# Substitutions in a minibinder against a Pseudonocardiaceae acyl-CoA thioesterase

Target, an acyl-CoA thioesterase from Pseudonocardiaceae: MSHTLTHRVPFADTDASGRIHWSSVFRWVELAEHELLRAAGVVDVGPFPRRAAEVSYLRGLAAGDEVEIRLDVVRTGRTSVTYGWQVTRDGEVCVEGGHTVVHVDGDGRPAPWPVPAAVSPGR

Starting binder: SREARREILRQLEIYLQNMQRRLRELREAGRRLGLRREAEEAARRHQEAYFRNAREYVRKYGADLISREEIERILRRFQ

Here is the predicted structure of the unmutated complex.
């Protein structure tokens, strides 16, 4: 199950270096995650706790760069989903990583994922 | 377009507010550590970089939407 988001790097997501603040990519990836969940029929996209995240920064990104964010479901557990993702510019991977989200109920306890078997939006 | 101009102005505002927060933290650390002069020198250097980046952003993506005069007026608000 996958989703691709096109995104233009916001100037506000850069800092004095003239490149993206290192944490900015998580905001973009979360946006792609929410779009994937909405396409799968999930109304409540969270926020839900992040258990783990891993990122590699391969090429710098600057304001106005047009990127694609590809997000894939790598693994699904009873209460968690692990995503893999890549941010590409002109076909080159600039940032890549993954993260695990835990679904929780109203008391903050891990609970079964409500996401059904999803149909890809691009199908 | 008017929508594109509003978005650029929003991006500038957030960027410069982030700068102010970071420079306030830097100056506060300088006071706490007895390094006020060094912190002020660093803050000024960083502000210059933020302002240079903001001018370049407008030149590259907003030249038809935000005049050189207007960007300088915006930057003065954050000095």
């Amino acid at each position: 199950m996958s989703h691709t988001l096109t995104h233009r790097v916001p100037f506000a997501d850069t800092d004095a270096s003239g490149r993206i603040h290192w944490s900015s990519v998580f905001r973009w990836v979360e946006l792609a995650e929410h779009e994937l969940l909405r396409a799968a029929g999930v109304v409540d996209v969270g926020p839900f706790p992040r258990r783990a995240a891993e990122v590699s920064y391969l090429r710098g990104l600057a304001a106005g760069d047009e990127v694609e964010i590809r997000l894939d479901v790598v693994r699904t557990g009873r209460t968690s989903v692990t995503y893999g993702w890549q941010v590409t510019r002109d076909g080159e991977v600039c940032v890549e990583g993954g993260h695990t989200v835990v679904h929780v109920d109203g008391d903050g306890r891990p609970a079964p994922w409500p996401v059904p078997a999803a149909v890809s939006p691009g199908r | 377009s008017r929508e594109a101009r509003r978005e650029i102005l929003r991006q500038l505002e957030i960027y410069l507010q982030n700068m102010q927060r970071r420079l306030r933290e830097l100056r506060e650390a300088g006071r706490r550590l007895g390094l006020r002069r060094e912190a002020e020198e660093a803050a000024r250097r960083h502000q210059e970089a933020y302002f240079r980046n903001a001018r370049e952003y407008v030149r590259k993506y907003g030249a038809d939407l935000i005049s050189r005069e207007e960007i300088e007026r915006i930057l003065r608000r954050f000095q």

All structures and outcomes described here were predicted computationally and have not been tested by experiment.

## Variant 1: Q11Y and Y61E

Introducing Q11Y and Y61E gave a large decline in predicted binding. In the parent sequence, Gln11 on the first helix lay against target Pro10 and hydrogen-bonded to the backbone of target Phe11 and Ala12. Tyr61, on the second helix, hydrogen-bonded to the backbone of target Ala63 and rested on Gly64. The variant could not be placed reliably, perhaps because it lost both an amide and a ring that suited those sites.

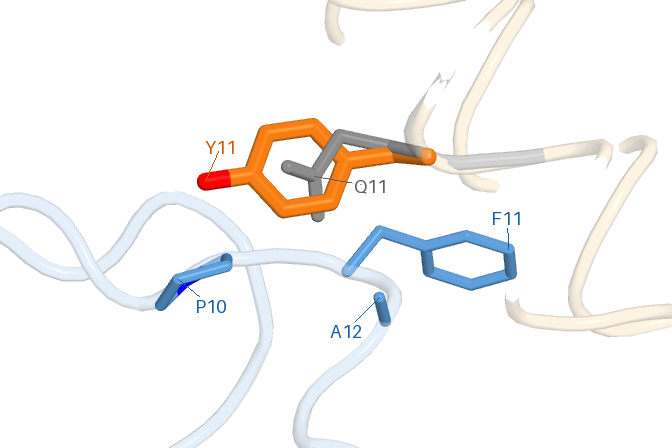
Q11Y, laid onto the parent's pose near target Pro10, Phe11 and Ala12, with the old side chain gray, the new one orange and target residues blue. Each close-up shows one of several predicted models, with close polar atoms joined by dashes; some don't hold up in repeat predictions, and the text doesn't count them.

## Variant 2: L12F and N53M

Following L12F and N53M, the binder was predicted to bind less tightly. Its Leu12 and Asn53 had both touched target Phe11, and Asn53 had also hydrogen-bonded to the backbone of target Asp15 and Ala16. Methionine cannot reproduce those bonds, and phenylalanine is bulkier than leucine. With the binding geometry uncertain, neither explanation could be confirmed.

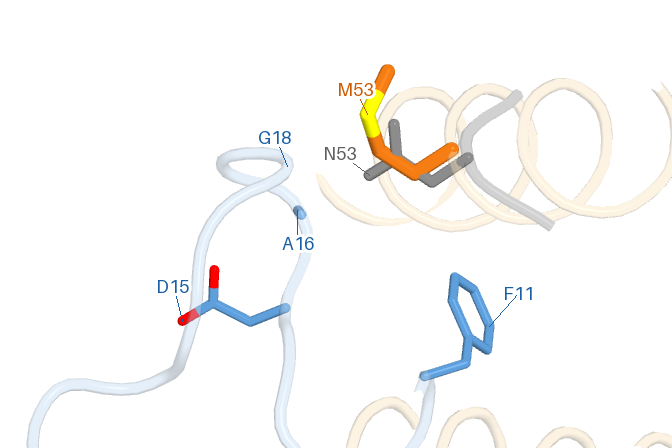
N53M with target Phe11, Asp15, Ala16 and Gly18.

## Variant 3: N53H and Y57H

With N53H and Y57H, the binder was expected to bind about as tightly as the parent sequence. Its His53 hydrogen-bonded to the backbone of target Ala16 and Gly18, while His57 kept the tyrosine's contact with target Phe11 but not Ala63. Binder Tyr15 and Tyr61 lost their backbone bonds to target Asp15 and Ala63, respectively. The new polar contacts may have offset these losses, but the parent sequence was retained.

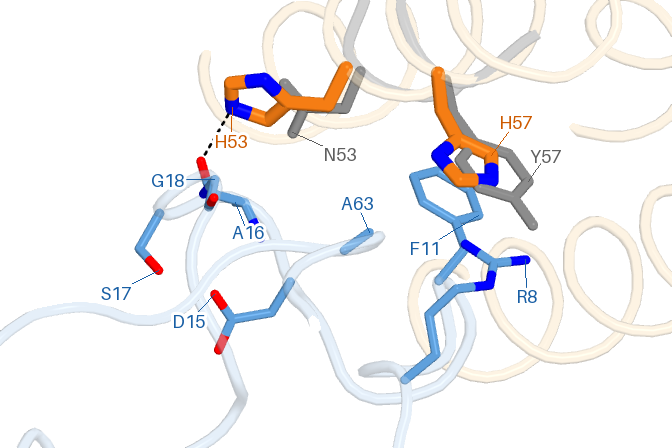
N53H and Y57H with target Phe11, the Asp15 to Gly18 loop and Ala63.

## Variant 4: Q11M and Y50H

Introducing Q11M and Y50H lowered predicted binding. Methionine is similar to glutamine in size but lacks the amide with which binder Gln11 engaged the target backbone. Histidine offers less surface than binder Tyr50, which had covered target Asp15 and Ala16. Either change could have mattered, and no dependable model of the complex emerged.

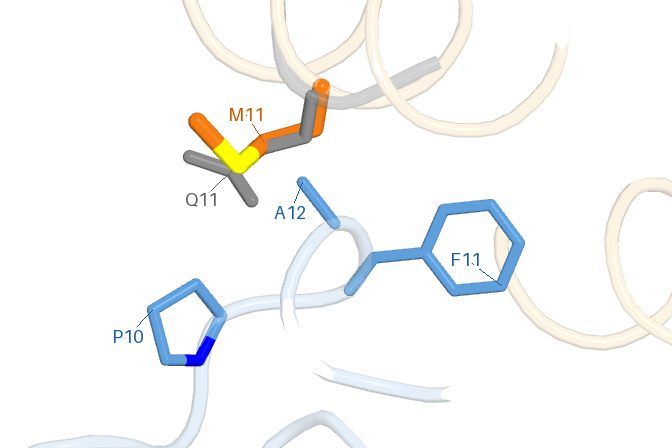
Q11M with target Pro10, Phe11 and Ala12.

## Variant 5: Q11R and L12F

Following Q11R and L12F, the binder was predicted to bind far less tightly. These neighboring binder positions had both met target Phe11, and the variant's position on the target was unresolved. A long, charged arginine beside a bulky ring probably fitted poorly where glutamine and leucine had sat.

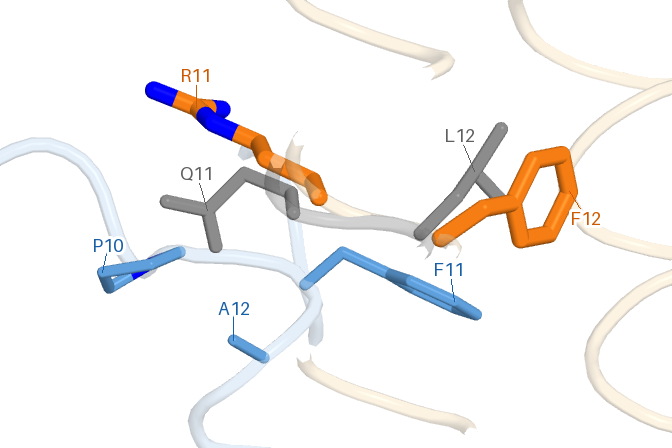
Q11R and L12F with target Pro10, Phe11 and Ala12.

## Variant 6: H46E and Q79A

With H46E and Q79A, the binder was expected to bind far more tightly. Its position 46, on the second helix, only grazed target Ala16 before and after, and terminal position 79 made no persistent contact. Elsewhere, binder Asn18 gained a hydrogen bond to the backbone of target Ala12, while binder Tyr57 lost touch with target Ala63. The new bond may have helped, but the contacts did not explain so large a gain. This variant became the parent sequence.

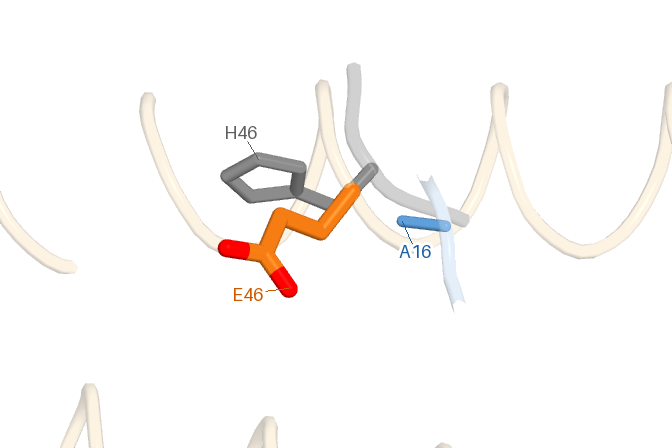
H46E with target Ala16.

## Variant 7: A49L and Y57L

Introducing A49L and Y57L caused a steep fall in predicted binding. Binder position 49 still touched target Ala16, and position 57 still touched target Phe11. However, binder Leu12 and Ala54 both lost contact with that phenylalanine. The changes in side-chain shape may have shifted the helices and loosened the nonpolar packing around its ring.

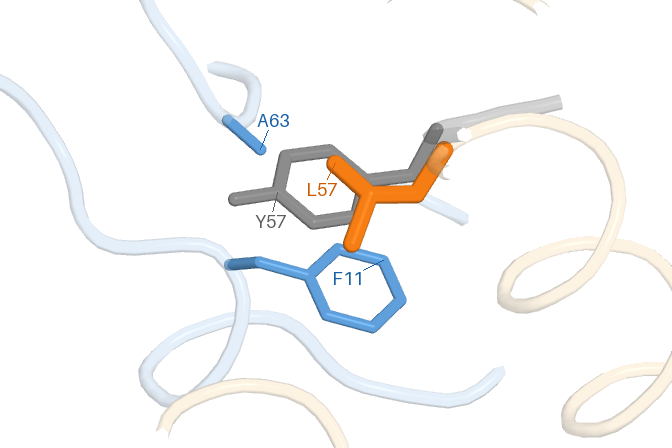
Y57L with target Phe11 and Ala63.

## Variant 8: L12T and Y50H

Following L12T and Y50H, the binder was predicted to hold the target less tightly. Its Thr12, shorter and more polar than leucine, scarcely reached target Phe11, while His50 preserved the contacts with target Asp15 and Ala16. Binder Ala49 lost target Ala16, although binder Tyr57 regained target Ala63. Poorer coverage of the phenylalanine was a plausible cause, but Y50H had now appeared in two weaker variants.

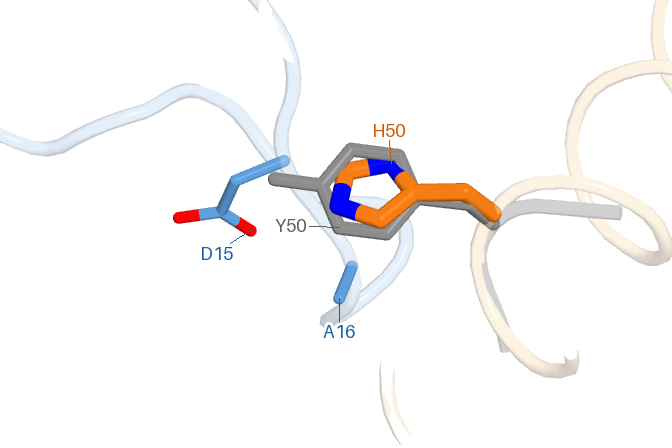
Y50H with target Asp15 and Ala16.

## Variant 9: I14L and Y61F

With I14L and Y61F, the binder was expected to bind more tightly. Its Leu14 sat against target Ala12, as isoleucine had. Its Phe61, lacking a hydroxyl, gave up the backbone bond to target Ala63 and instead lay against both Ala63 and Gly64. Such small residues can let a flat ring approach closely, although leucine's greater helix propensity might also have contributed. Both substitutions joined H46E and Q79A in the parent sequence.

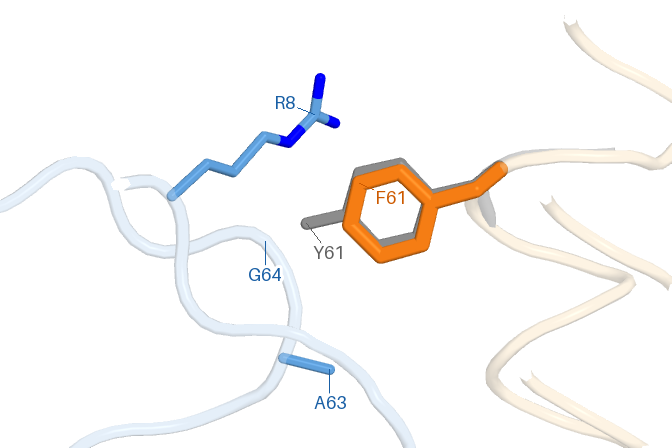
Y61F with target Arg8, Ala63 and Gly64.

## Variant 10: N53Q and Y57A

Introducing N53Q and Y57A reduced predicted binding. Binder Gln53, longer than asparagine by a methylene, touched target Ala16 and Gly18 but made none of the former backbone bonds. Binder Ala57 still reached target Phe11, which binder Leu12 no longer did, and binder Tyr15 lost its bond to target Asp15. A new contact between binder Arg22 and target His21 apparently did not compensate.

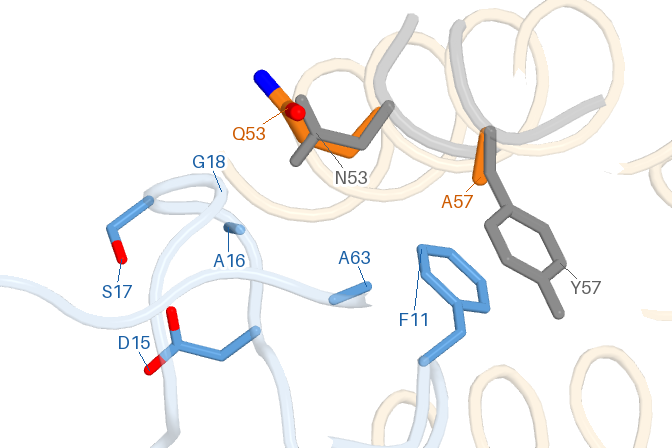
N53Q and Y57A with target Phe11, the Asp15 to Gly18 loop and Ala63.

## Variant 11: Q11R and E46N

Following Q11R and E46N, the binder was predicted to bind much more weakly. Its Arg11 only brushed target Phe11 and Ala12, without glutamine's backbone bonds, and its Leu12 and Asn53 also lost target Phe11. Binder Asn46 sat more firmly on target Ala16 than glutamate had. The disruption suggested that arginine was a poor substitute for the amide, though the loss of Glu46 may have added to the decline.

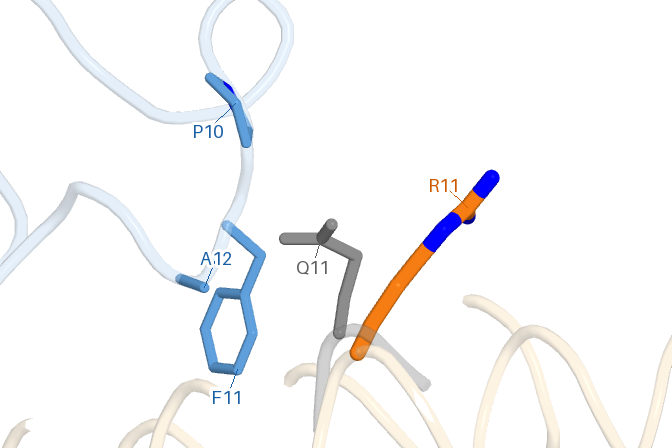
Q11R with target Pro10, Phe11 and Ala12.

## Variant 12: Q11L and N18D

With Q11L and N18D, the binder was expected to bind far less tightly. Both substitutions removed binder amides that had hydrogen-bonded to the backbone of target Ala12. Leucine cannot make such side-chain bonds, and charged aspartate cannot donate one. This probably cost the first helix its polar anchorage, although the complex could not be modelled with confidence.

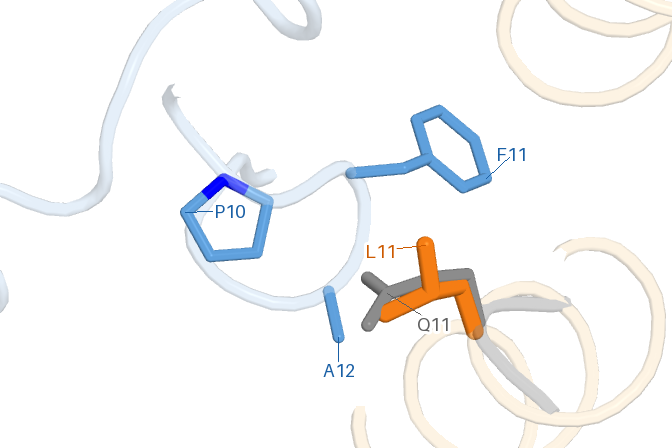
Q11L, laid onto the parent's pose near target Pro10, Phe11 and Ala12.

## Variant 13: I8M and E48R

Introducing I8M and E48R produced no appreciable shift in predicted binding. Neither binder position made lasting contact with the target before or after, which probably explained why even a charge reversal was tolerated. The parent sequence was kept.

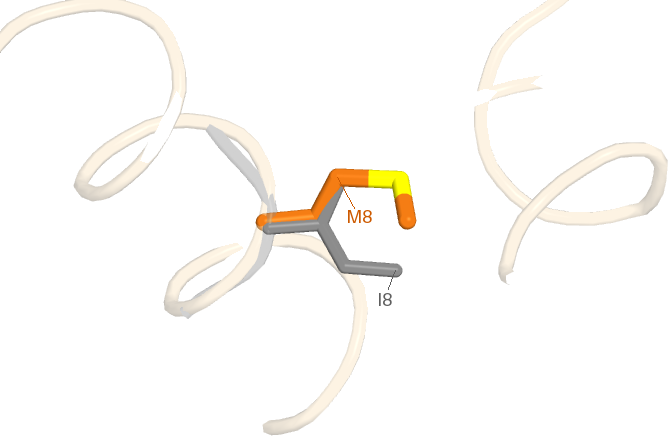
I8M, with no target residue close enough to be drawn.

## Variant 14: L12I and F61L

Following L12I and F61L, the binder was predicted to bind less tightly. Its Ile12 maintained contact with target Phe11, but its Leu61 no longer rested on target Ala63 and Gly64. This suggested that hydrophobicity alone was insufficient at position 61 and that the ring's reach mattered, although L12I was not tested separately.

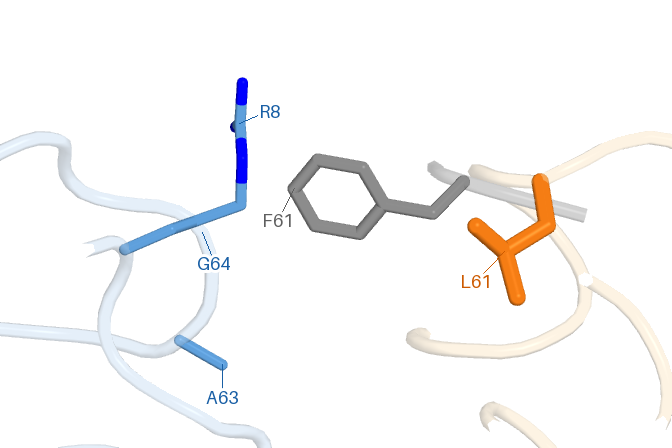
F61L with target Arg8, Ala63 and Gly64.

## Variant 15: E46K and F61Y

With E46K and F61Y, the binder was expected to bind much less tightly. Its restored Tyr61 only skimmed target Ala63 and Gly64 and did not recover its earlier hydrogen bond, while its Tyr15 lost hold of target Asp15. Binder Lys46, like glutamate, hardly touched target Ala16. The charge reversal may have acted at longer range, but its effect could not be separated from that of the hydroxyl.

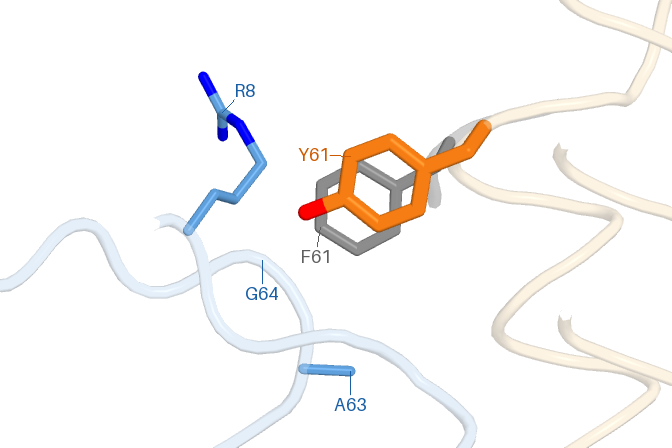
F61Y with target Arg8, Ala63 and Gly64.

## Variant 16: L12F and N53H

Introducing L12F and N53H led to a large drop in predicted binding. Binder Phe12 made only marginal contact with target Phe11. Binder His53 touched target Phe11 and Gly18 and hydrogen-bonded to Thr14 in place of the Asp15 and Ala16 backbone. Binder Tyr15 lost its backbone bond, and Phe61 lifted off the target. Because N53H had been tolerated in variant 3, L12F seemed the likelier cause, though the parent sequences differed.

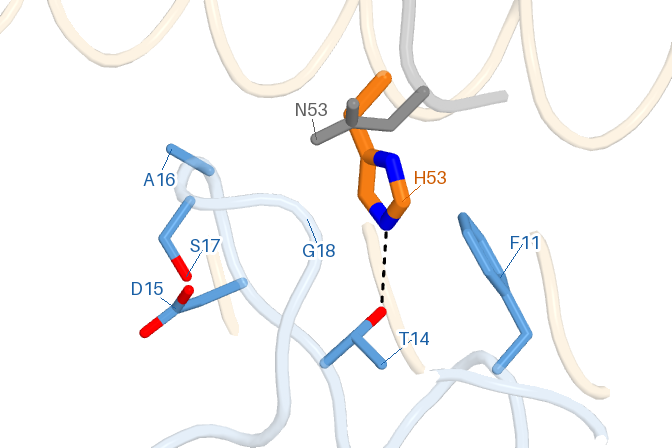
N53H with target Phe11 and the Thr14 to Gly18 loop.

## The final design and what the target favors

The best design was variant 9, carrying I14L, H46E, Y61F and Q79A. Its interface was modelled with confidence, and it was predicted to bind far more tightly than the starting binder.

Final binder: SREARREILRQLELYLQNMQRRLRELREAGRRLGLRREAEEAARREQEAYFRNAREYVRKFGADLISREEIERILRRFA

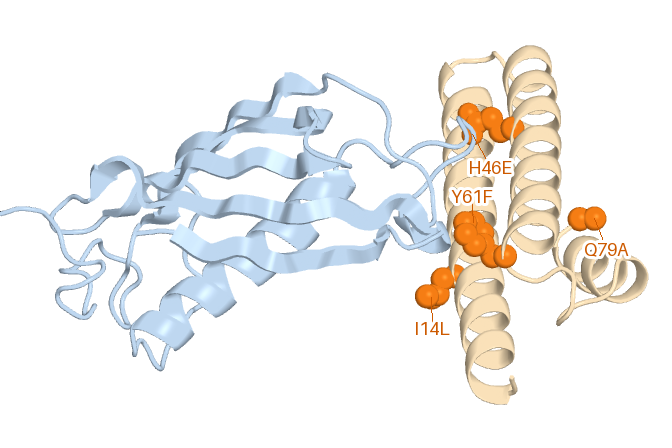
The whole final complex, with the target pale blue, the binder pale orange and the side chains that differ from the start as orange spheres.

Because substitutions came in pairs, preferences at single positions remained inferences. The predictions favored enclosing target Phe11 with binder Leu12, Tyr15, Ala54 and Tyr57, with nonpolar support from Leu14 on target Ala12 and from Ala49 and Tyr50 on target Ala16. They also favored polar groups that reached the target backbone: amides at binder positions 11, 18 and 53, and the hydroxyl of Tyr15. Histidine was tolerated at positions 53 and 57 when introduced together.

At the edge of the site, the predictions favored phenylalanine at binder position 61, lying over target Ala63 and Gly64. Glu46 and Ala79 were favored as a pair, for reasons the contacts left unclear. The changes to avoid, on these predictions, were replacing binder Gln11 or Leu12, removing the ring at position 57 or 61, and exchanging Glu46 for asparagine or lysine, since every variant that did so was predicted to bind more weakly.